# Minibinder variants against the ribonuclease P protein component

The binder covered a loop-rich surface of the ribonuclease P protein component from a Bacillota bacterium. The patch took in a strand running into a proline-containing loop, a second loop leading into another strand, and the C-terminal tail.

Target sequence: MRKEERLTKRADFSAVYQNGKSLADRYLVLYYFPRPIEGVKVGISVSRKVAGSVGRNRLKRLVREAWRAQSHRVISGYHLIVIVRVAGRNATYAQIVRSLEKLTKKAGLFCNESIIS

Starting design, a helical minibinder of 78 residues: QMTFIEHLFAWYKILAKENGGNIEAILKAAKKNSNFKKMVEFAKSNPPKYKKAIKKFQKRVPGKDAELFVKFLDLLIQ

Folding the sequences together gives this model.
């Protein structure tokens, strides 16, 4: 995941949590909030309840790589937050990719699939 | 599950709020936005499908803000 795609500011996270919509499955929660920006910014959150420091860093890397695999298809103008749930603590890369794709699709965030209902 | 037009409406509302409803400022921002550019290209290349998509949007999303958004799209496309 490229540095310019990272959501880093605490205020931006708060705005997404307060004003955005969310979808969840077993492994992930996806928050999404429209913003007047080009491209997409993504924050990744893994609670200490999910894993220790090493495990959280592993899960964050898996989510970053899963995001990179789909990011070219995603609609511009959003702030996103991906939260790894407790059930996702031992998730494989393939499981994270499938979960993130499914939630992103359900949110209608893929450009080519969402043009004209 | 939101359609592409519904995402554009969400973006339009954020822009309108941040620009105090100034239509010229919102139009200027939308003309530079890749998603609105895609909508303009689609509307010009296939007007019947665009009109059909707008009618579906109007059925799903009633209210004055949605009506203003459709008028805004007409201005953007012309």
């Amino acid at each position: 995941m490229r540095k310019e795609e990272r959501l880093t500011k605490r205020a931006d996270f708060s705005a997404v949590y307060q004003n955005g919509k969310s979808l969840a499955d077993r492994y992930l929660v996806l928050y999404y909030f429209p913003r007047p920006i080009e491209g997409v910014k993504v924050g990744i959150s893994v609670s200490r309840k999910v894993a220790g420091s090493v495990g959280r860093n592993r899960l964050k890397r898996l989510v970053r790589e899963a995001w990179r695999a789909q990011s070219h298809r995603v609609i511009s103008g959003y702030h996103l937050i991906v939260i790894v749930r407790v059930a996702g603590r031992n998730a494989t890369y393939a499981q994270i990719v499938r979960s993130l794709e499914k939630l992103t699709k359900k949110a209608g965030l893929f450009c080519n699939e969402s043009i004209i209902s | 599950q939101m359609t592409f037009i519904e995402h554009l409406f969400a973006w339009y509302k954020i822009l309108a709020k941040e620009n105090g409803g100034n239509i010229e400022a919102i139009l200027k921002a939308a003309k530079k936005n890749s998603n609105f550019k895609k909508m303009v290209e689609f509307a010009k290349s296939n007007p019947p499908k665009y009109k059909k998509a707008i009618k579906k949007f109007q059925k799903r999303v009633p209210g004055k803000d949605a009506e203003l958004f459709v008028k805004f799209l007409d201005l953007l496309i012309q």

The binder's first helix supplied most of the starting interface, reaching from target I115 past I75 and Y78 to the stretch from F33 to P36. Its third helix met target E38, S76 and I116.

All structures and outcomes here were computed rather than measured, with each effect judged by comparing predicted interfaces. Each variant introduced mutations into the incumbent, the best binder up to that point, and was compared with it.

## 1. I14Q/N33D/F42L

In the starting binder, I14 in helix 1 rested on target F33 and P36, loop residue N33 grazed target I37 and E38, and F42 in helix 3 lay against target I116. Computed binding went down sharply, and the binder could no longer be placed with confidence. Disturbing two hydrophobic contacts while adding a charge near target E38 could explain this, but the three effects could not be separated.

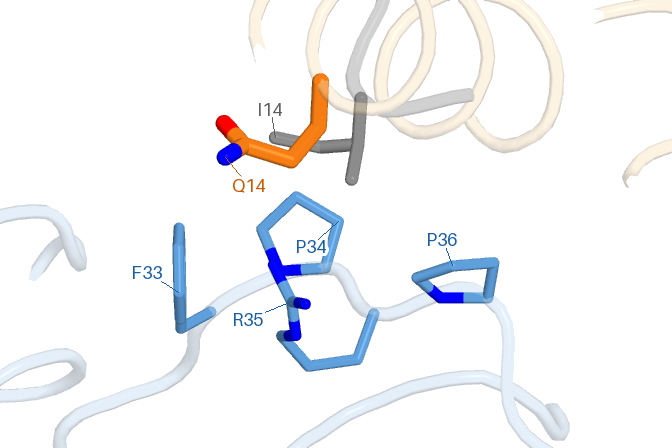
I14Q beside target F33, P34, R35 and P36, with the old side chain gray, the new one orange and target residues blue. Only one of the repeated predictions is pictured each time, with dashes for its possible hydrogen bonds; the discussion ignores those that don't recur across predictions.

## 2. N33L

Binder N33, only in marginal contact with target I37 and E38, became leucine. Computed binding went up, and N33L was carried forward. The leucine settled against target P36 and I37, whose nonpolar side chains probably suited a hydrocarbon better than an amide.

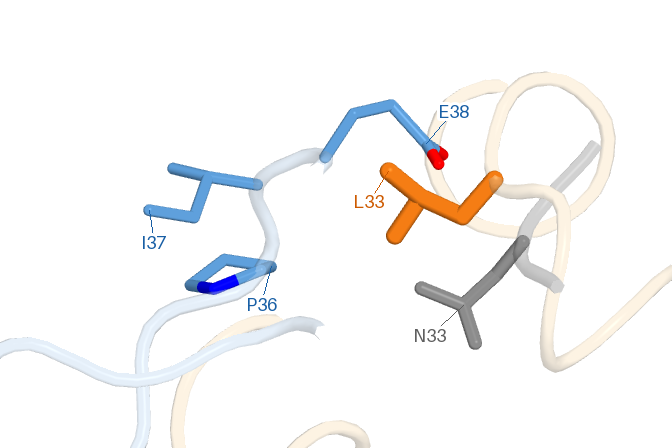
N33L with target P36, I37 and E38.

## 3. K56R

Arginine replaced binder K56, a helix 4 residue with no lasting target contact. Computed binding stayed about level, and the incumbent was kept. The arginine reached target S117, but touching this small polar residue at the chain's end apparently added little.

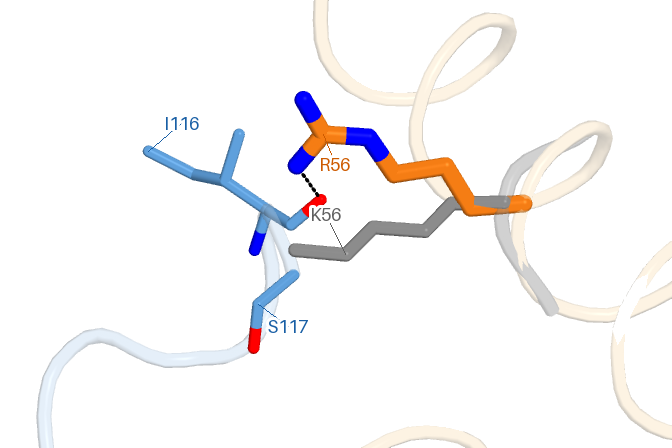
K56R with target I116 and S117.

## 4. Q1R/I14F

Two binder residues changed: Q1, which lay against target G108 in the incumbent, and I14, which sat on target F33 and P36. The pair sent computed binding far down. R1 only brushed target K105, while F14 kept both of the isoleucine's partners. The ring may have fitted that site poorly, or the loss at the binder's N-terminus may have mattered; neither was isolated.

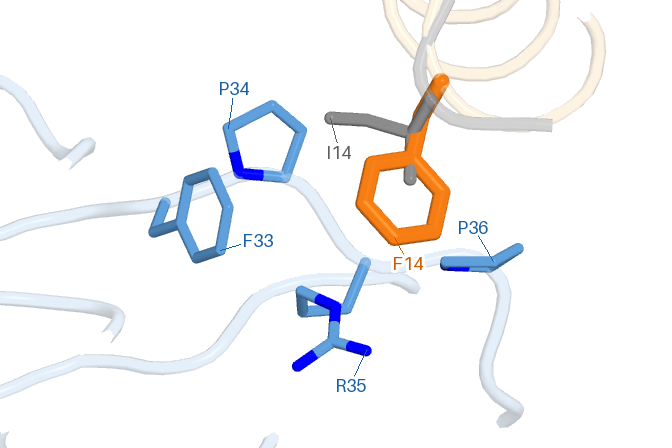
I14F with target F33, P34, R35 and P36.

## 5. H7M

Methionine took the place of binder H7, which had nestled against target I75 and Y78 and hydrogen-bonded to Y78 and the G108 backbone. A large drop in computed binding followed. M7 still touched target Y78 but made neither bond. Binder Q1 also lost target G108, and binder W11 lost target I75. Histidine likely suited this site because its ring offers both a flat packing face and nitrogens for hydrogen bonds.

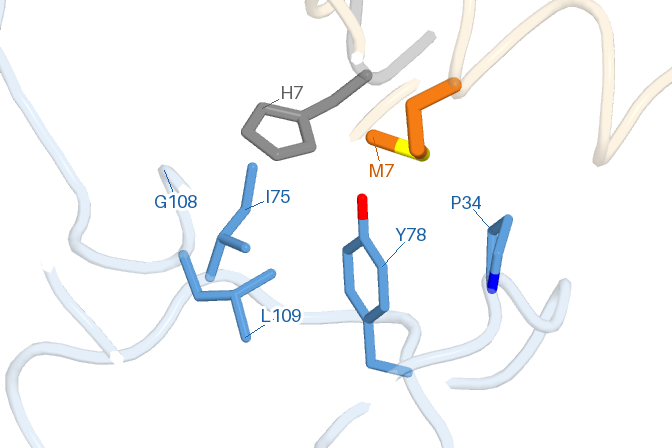
H7M with target P34, I75, Y78, G108 and L109.

## 6. F4T

Binder F4, early in helix 1 and in contact with target I75 and I115, was changed to threonine. Computed binding went down. T4 retained only target I115, and the contacts of binder Q1 with target G108 and binder I14 with target P36 disappeared. Threonine was probably too small and polar for a site lined by isoleucines.

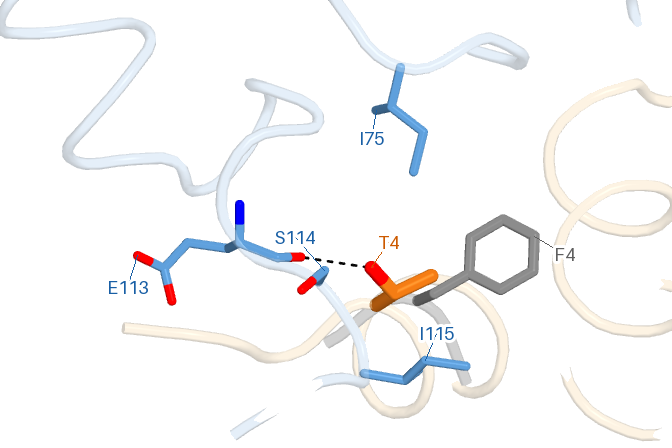
F4T with target I75, E113, S114 and I115.

## 7. W11Q

This mutation put glutamine at binder W11. The tryptophan had spread across target P34, R35 and I75 through Y78, with hydrogen bonds to the R35 and G77 backbones. Computed binding rose, making this variant the incumbent.

Q11 lay against target G77 and hydrogen-bonded to the target backbone at S76 and G77. Binder H7 gained target C111, while binder Q1 lost target G108. A compact amide may have matched the exposed loop backbone better than a bulky indole, despite covering less surface.

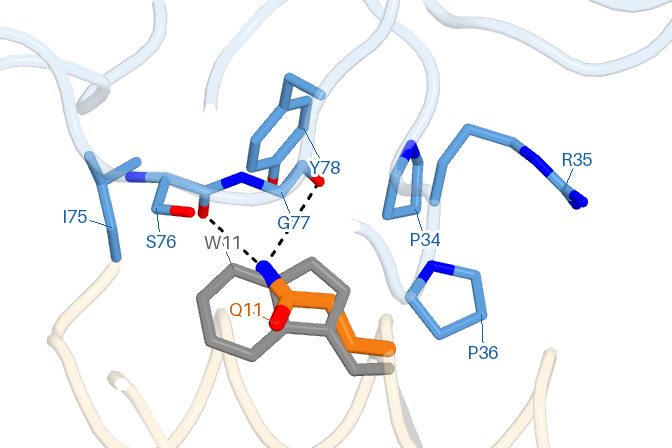
W11Q with target P34 to P36 and I75 to Y78.

## 8. F4L

Leucine was substituted for binder F4, which still touched target I75 and I115. There was little change in computed binding, so the mutation was not kept. L4 met target I116 and formed a backbone-to-backbone hydrogen bond with target I115, and binder A53 reached target S117. Losses may have offset these gains: binder H7 left target C111, and binder Q11 and N35 gave up their bonds to the target backbone at G77 and S76, respectively.

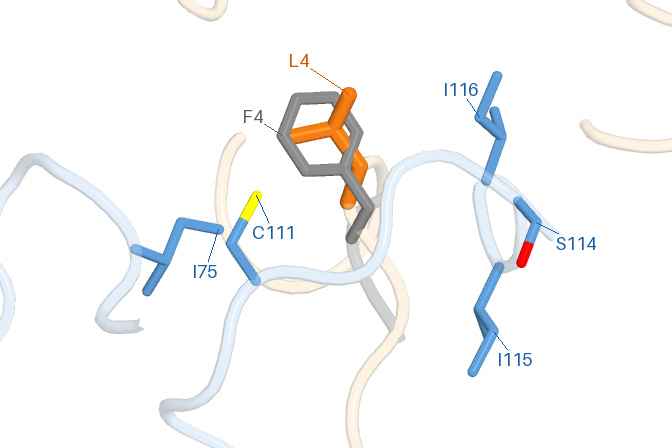
F4L with target I75, C111, S114, I115 and I116.

## 9. M2P/F9Y/A25K

Binder M2 had only skimmed target Y78, G108 and C111, while F9 in helix 1 and A25 in helix 2 had no regular partner on the target. Computed binding was essentially unchanged, and the incumbent stood. P2 rested on target G108, but Y9 and K25 stayed out of the interface, consistent with the small effect.

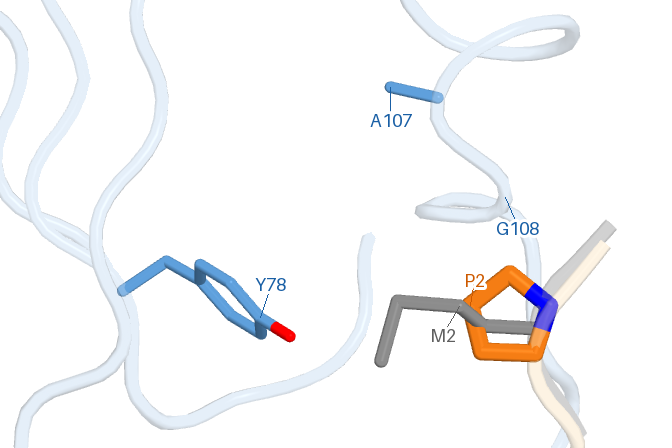
M2P with target Y78, A107 and G108.

## 10. F4L/V40A

The mutation of binder F4, the partner of target I75 and I115, was now paired with one at V40, a helix 3 residue without persistent target contact. Together they raised computed binding, and both were carried forward.

L4 touched target I115, and A40 remained off the interface. The same binder H7, Q11 and N35 contacts were lost as in variant 8. Because F4L alone had been neutral in the same incumbent, the gain appeared to need V40A, alone or in combination. The contacts did not explain it.

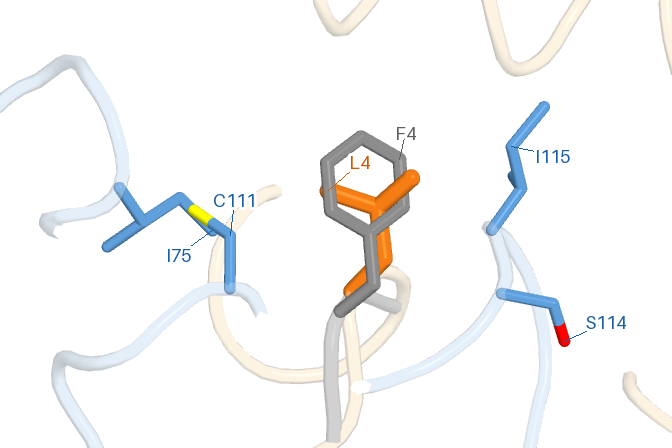
F4L with target I75, C111, S114 and I115.

## 11. Q1Y/I14N/A53M

Before these mutations, binder Q1 had no stable target contact, I14 lay on target F33 and P36, and A53 in helix 4 just reached target I116. Computed binding fell steeply, and no reliable binding arrangement emerged. As in variant 1, a polar amide had replaced I14, a plausible cause, although the other two mutations may have contributed.

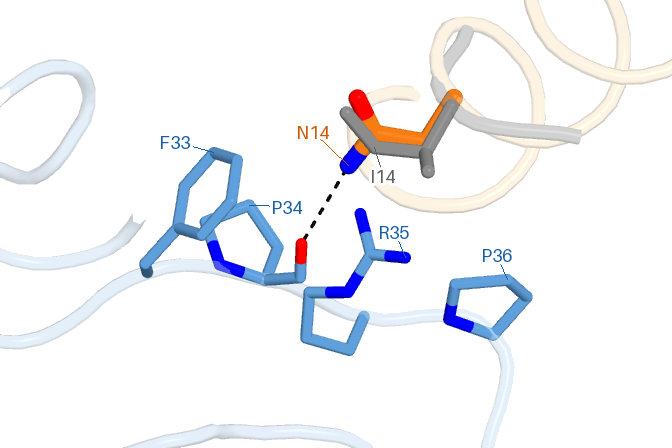
I14N with target F33, P34, R35 and P36.

## 12. E6D

Binder E6, in helix 1 but not consistently touching the target, was shortened to aspartate. Computed binding hardly moved, and the incumbent retained glutamate. D6 kept the negative charge and likewise found no target partner, so the interface probably had little to respond to.

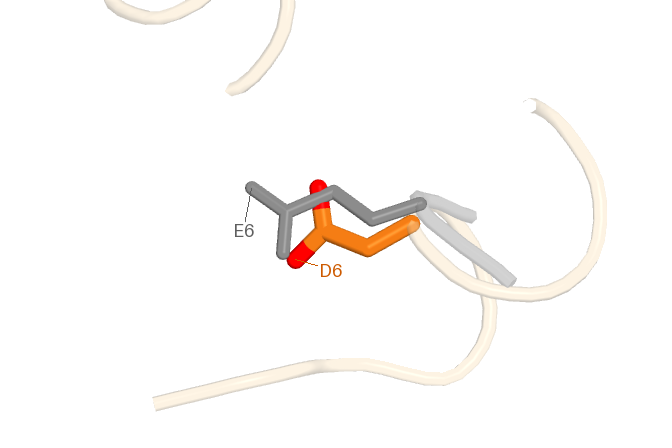
E6D, with no target residue near enough to be drawn.

## 13. M2P/I5M

Both binder positions were peripheral: M2 brushed target Y78, A107 and G108, and I5 lightly touched target I116. Computed binding went down by a wide margin. P2 lay against target G108, and M5 held no regular contact. Binder I14 added target P34 and R35, and binder N35 regained its bond to the target S76 backbone. These contacts did not account for the drop. M2P had been tolerated in variant 9, which cast suspicion on I5M, but the background differed.

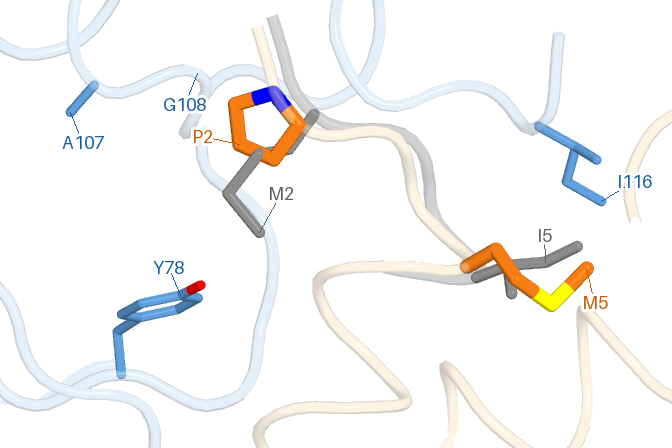
M2P/I5M with target Y78, A107, G108 and I116.

## 14. I14L

Binder I14, seated on target F33 and P36, was exchanged for its isomer leucine. This drove computed binding sharply down. L14 left target F33 and lay along P34, R35 and P36. The salt bridge from binder E18 to target R35 was lost, as was the contact of binder L33 with target P36. Binder Q11 switched its hydrogen bond from the target S76 backbone to that of R35, while binder N35 picked up target I75 and the S76 backbone.

Since the isomers are similarly hydrophobic, shape was the likely cause. Isoleucine branches closer to the backbone, which may have held helix 1 in a position that suited the neighbouring contacts.

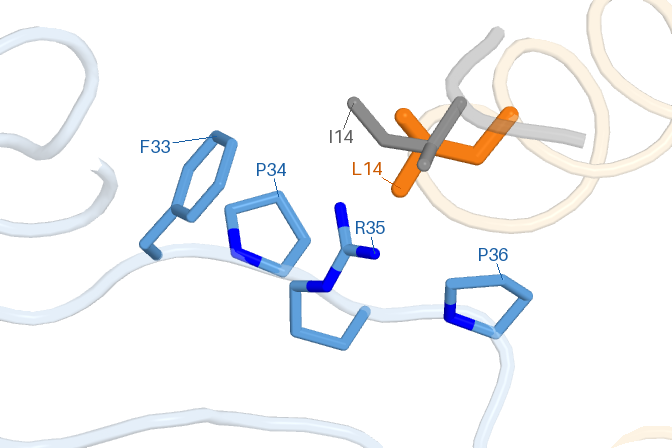
I14L with target F33, P34, R35 and P36.

## 15. Q11R

Arginine was introduced at binder Q11, which hydrogen-bonded to the target S76 backbone in the incumbent. Computed binding dropped heavily, and the prediction gave no dependable placement for the binder. A long, positively charged side chain may have been hard to accommodate between the two target loops, close to target R35.

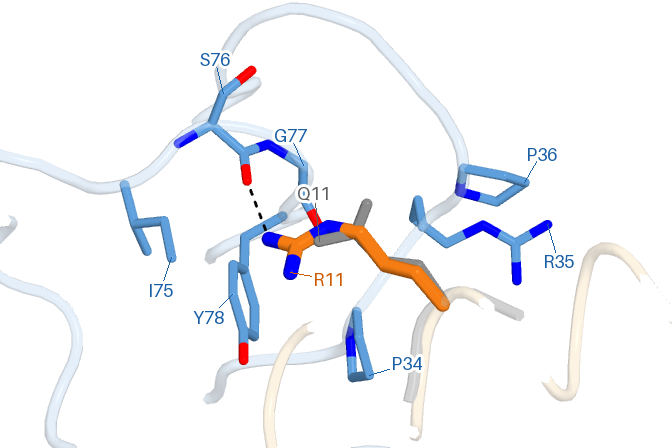
Q11R with target P34 to P36 and I75 to Y78.

## 16. I5L/A10P/E24K

Binder I5 had made glancing contact with target I116, A10 sat against target P34, and E24 in helix 2 had no sustained contact. Computed binding went up, and all three mutations entered the incumbent.

P10 stayed on target P34, while L5 and K24 lay outside the interface. Binder Q11 traded its bond to the target S76 backbone for packing against target R35 and P36. Proline usually strains a helix, but here it might have adjusted helix 1 or fitted the target proline more closely. No single mutation could be credited.

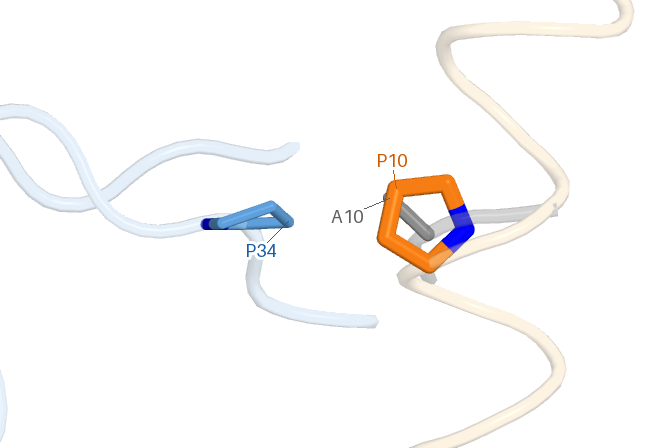
A10P with target P34.

## 17. Q11W/L33N

Two binder positions reverted to their starting residues: Q11, then against target R35 and P36, and L33, against target P36 and I37. Computed binding went far down, leaving the binder's placement uncertain. The direction agreed with variants 2 and 7, suggesting that renewed bulk at position 11, lost hydrophobic contact at position 33, or both were responsible.

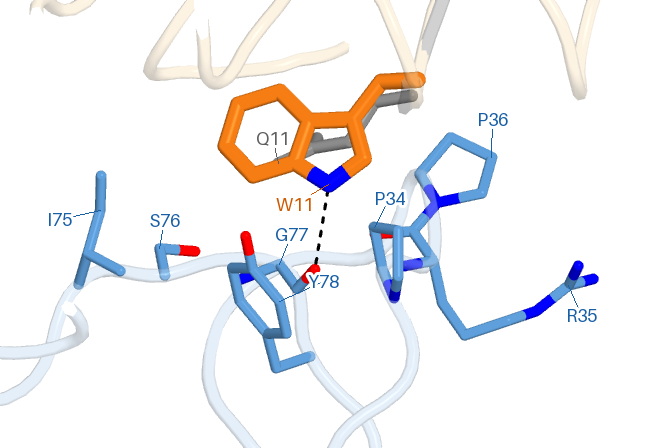
Q11W with target P34 to P36 and I75 to Y78.

## 18. F42L

Binder F42, the helix 3 partner of target I116, became leucine. The result was a large fall in computed binding. L42 still touched target I116, so the contacts offered no clear explanation. The larger ring may have covered that residue more fully or supported the binder's own fold.

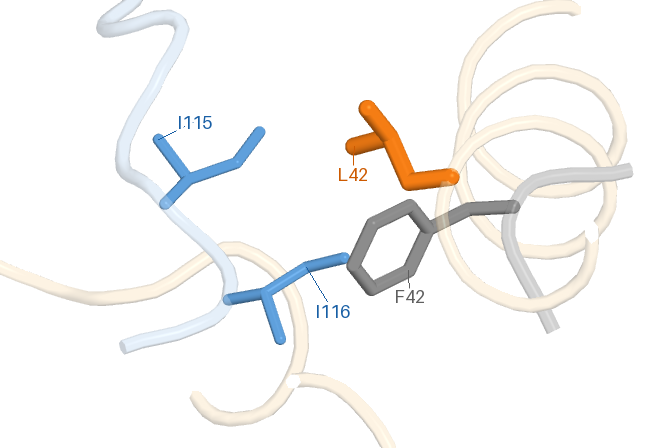
F42L with target I115 and I116.

## The resulting design

The best design was variant 16, carrying F4L/I5L/A10P/W11Q/E24K/N33L/V40A. Its computed binding was far above that of the start, and its interface was predicted with confidence.

Final sequence: QMTLLEHLFPQYKILAKENGGNIKAILKAAKKLSNFKKMAEFAKSNPPKYKKAIKKFQKRVPGKDAELFVKFLDLLIQ

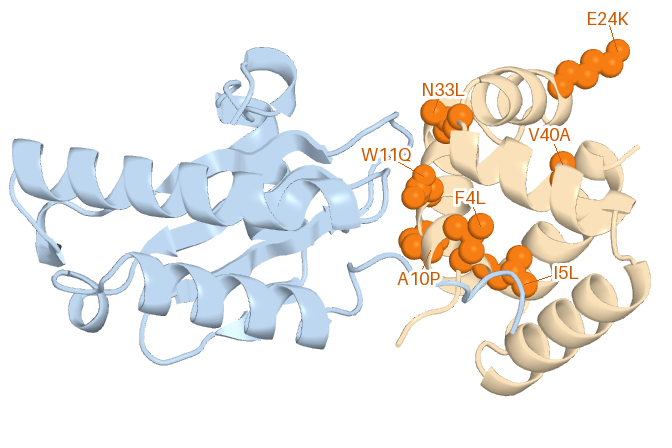
The whole final complex, with the target pale blue, the binder pale orange and side chains that differ from the start as orange spheres.

## What the predictions favored for this target

Helix 1 carried most of the modelled interface. The predictions favored histidine at binder position 7, touching target I75, Y78 and L109 and hydrogen-bonding to Y78 and the G108 backbone. They favored isoleucine at 14 against target F33 and P36, glutamine at 11 beside target R35 and P36, and a sizeable hydrophobic residue, leucine or phenylalanine, at 4 against target I115. Beyond that helix, they preferred leucine at binder position 33 on target P36 and I37, and phenylalanine at 42 on target I116.

Binder P10, L15, E18 and S34 completed the interface, meeting target P34, P36, R35 and E38, respectively, though none was tested by a single mutation.

The predictions disfavored methionine at binder position 7, threonine at 4, arginine or tryptophan at 11, and leucine at 42. Every variant that replaced binder I14 had much lower computed binding, although only I14L was tested alone. At positions 14 and 42, the predictions called for a particular side-chain shape, and even a conservative hydrophobic substitute was best avoided.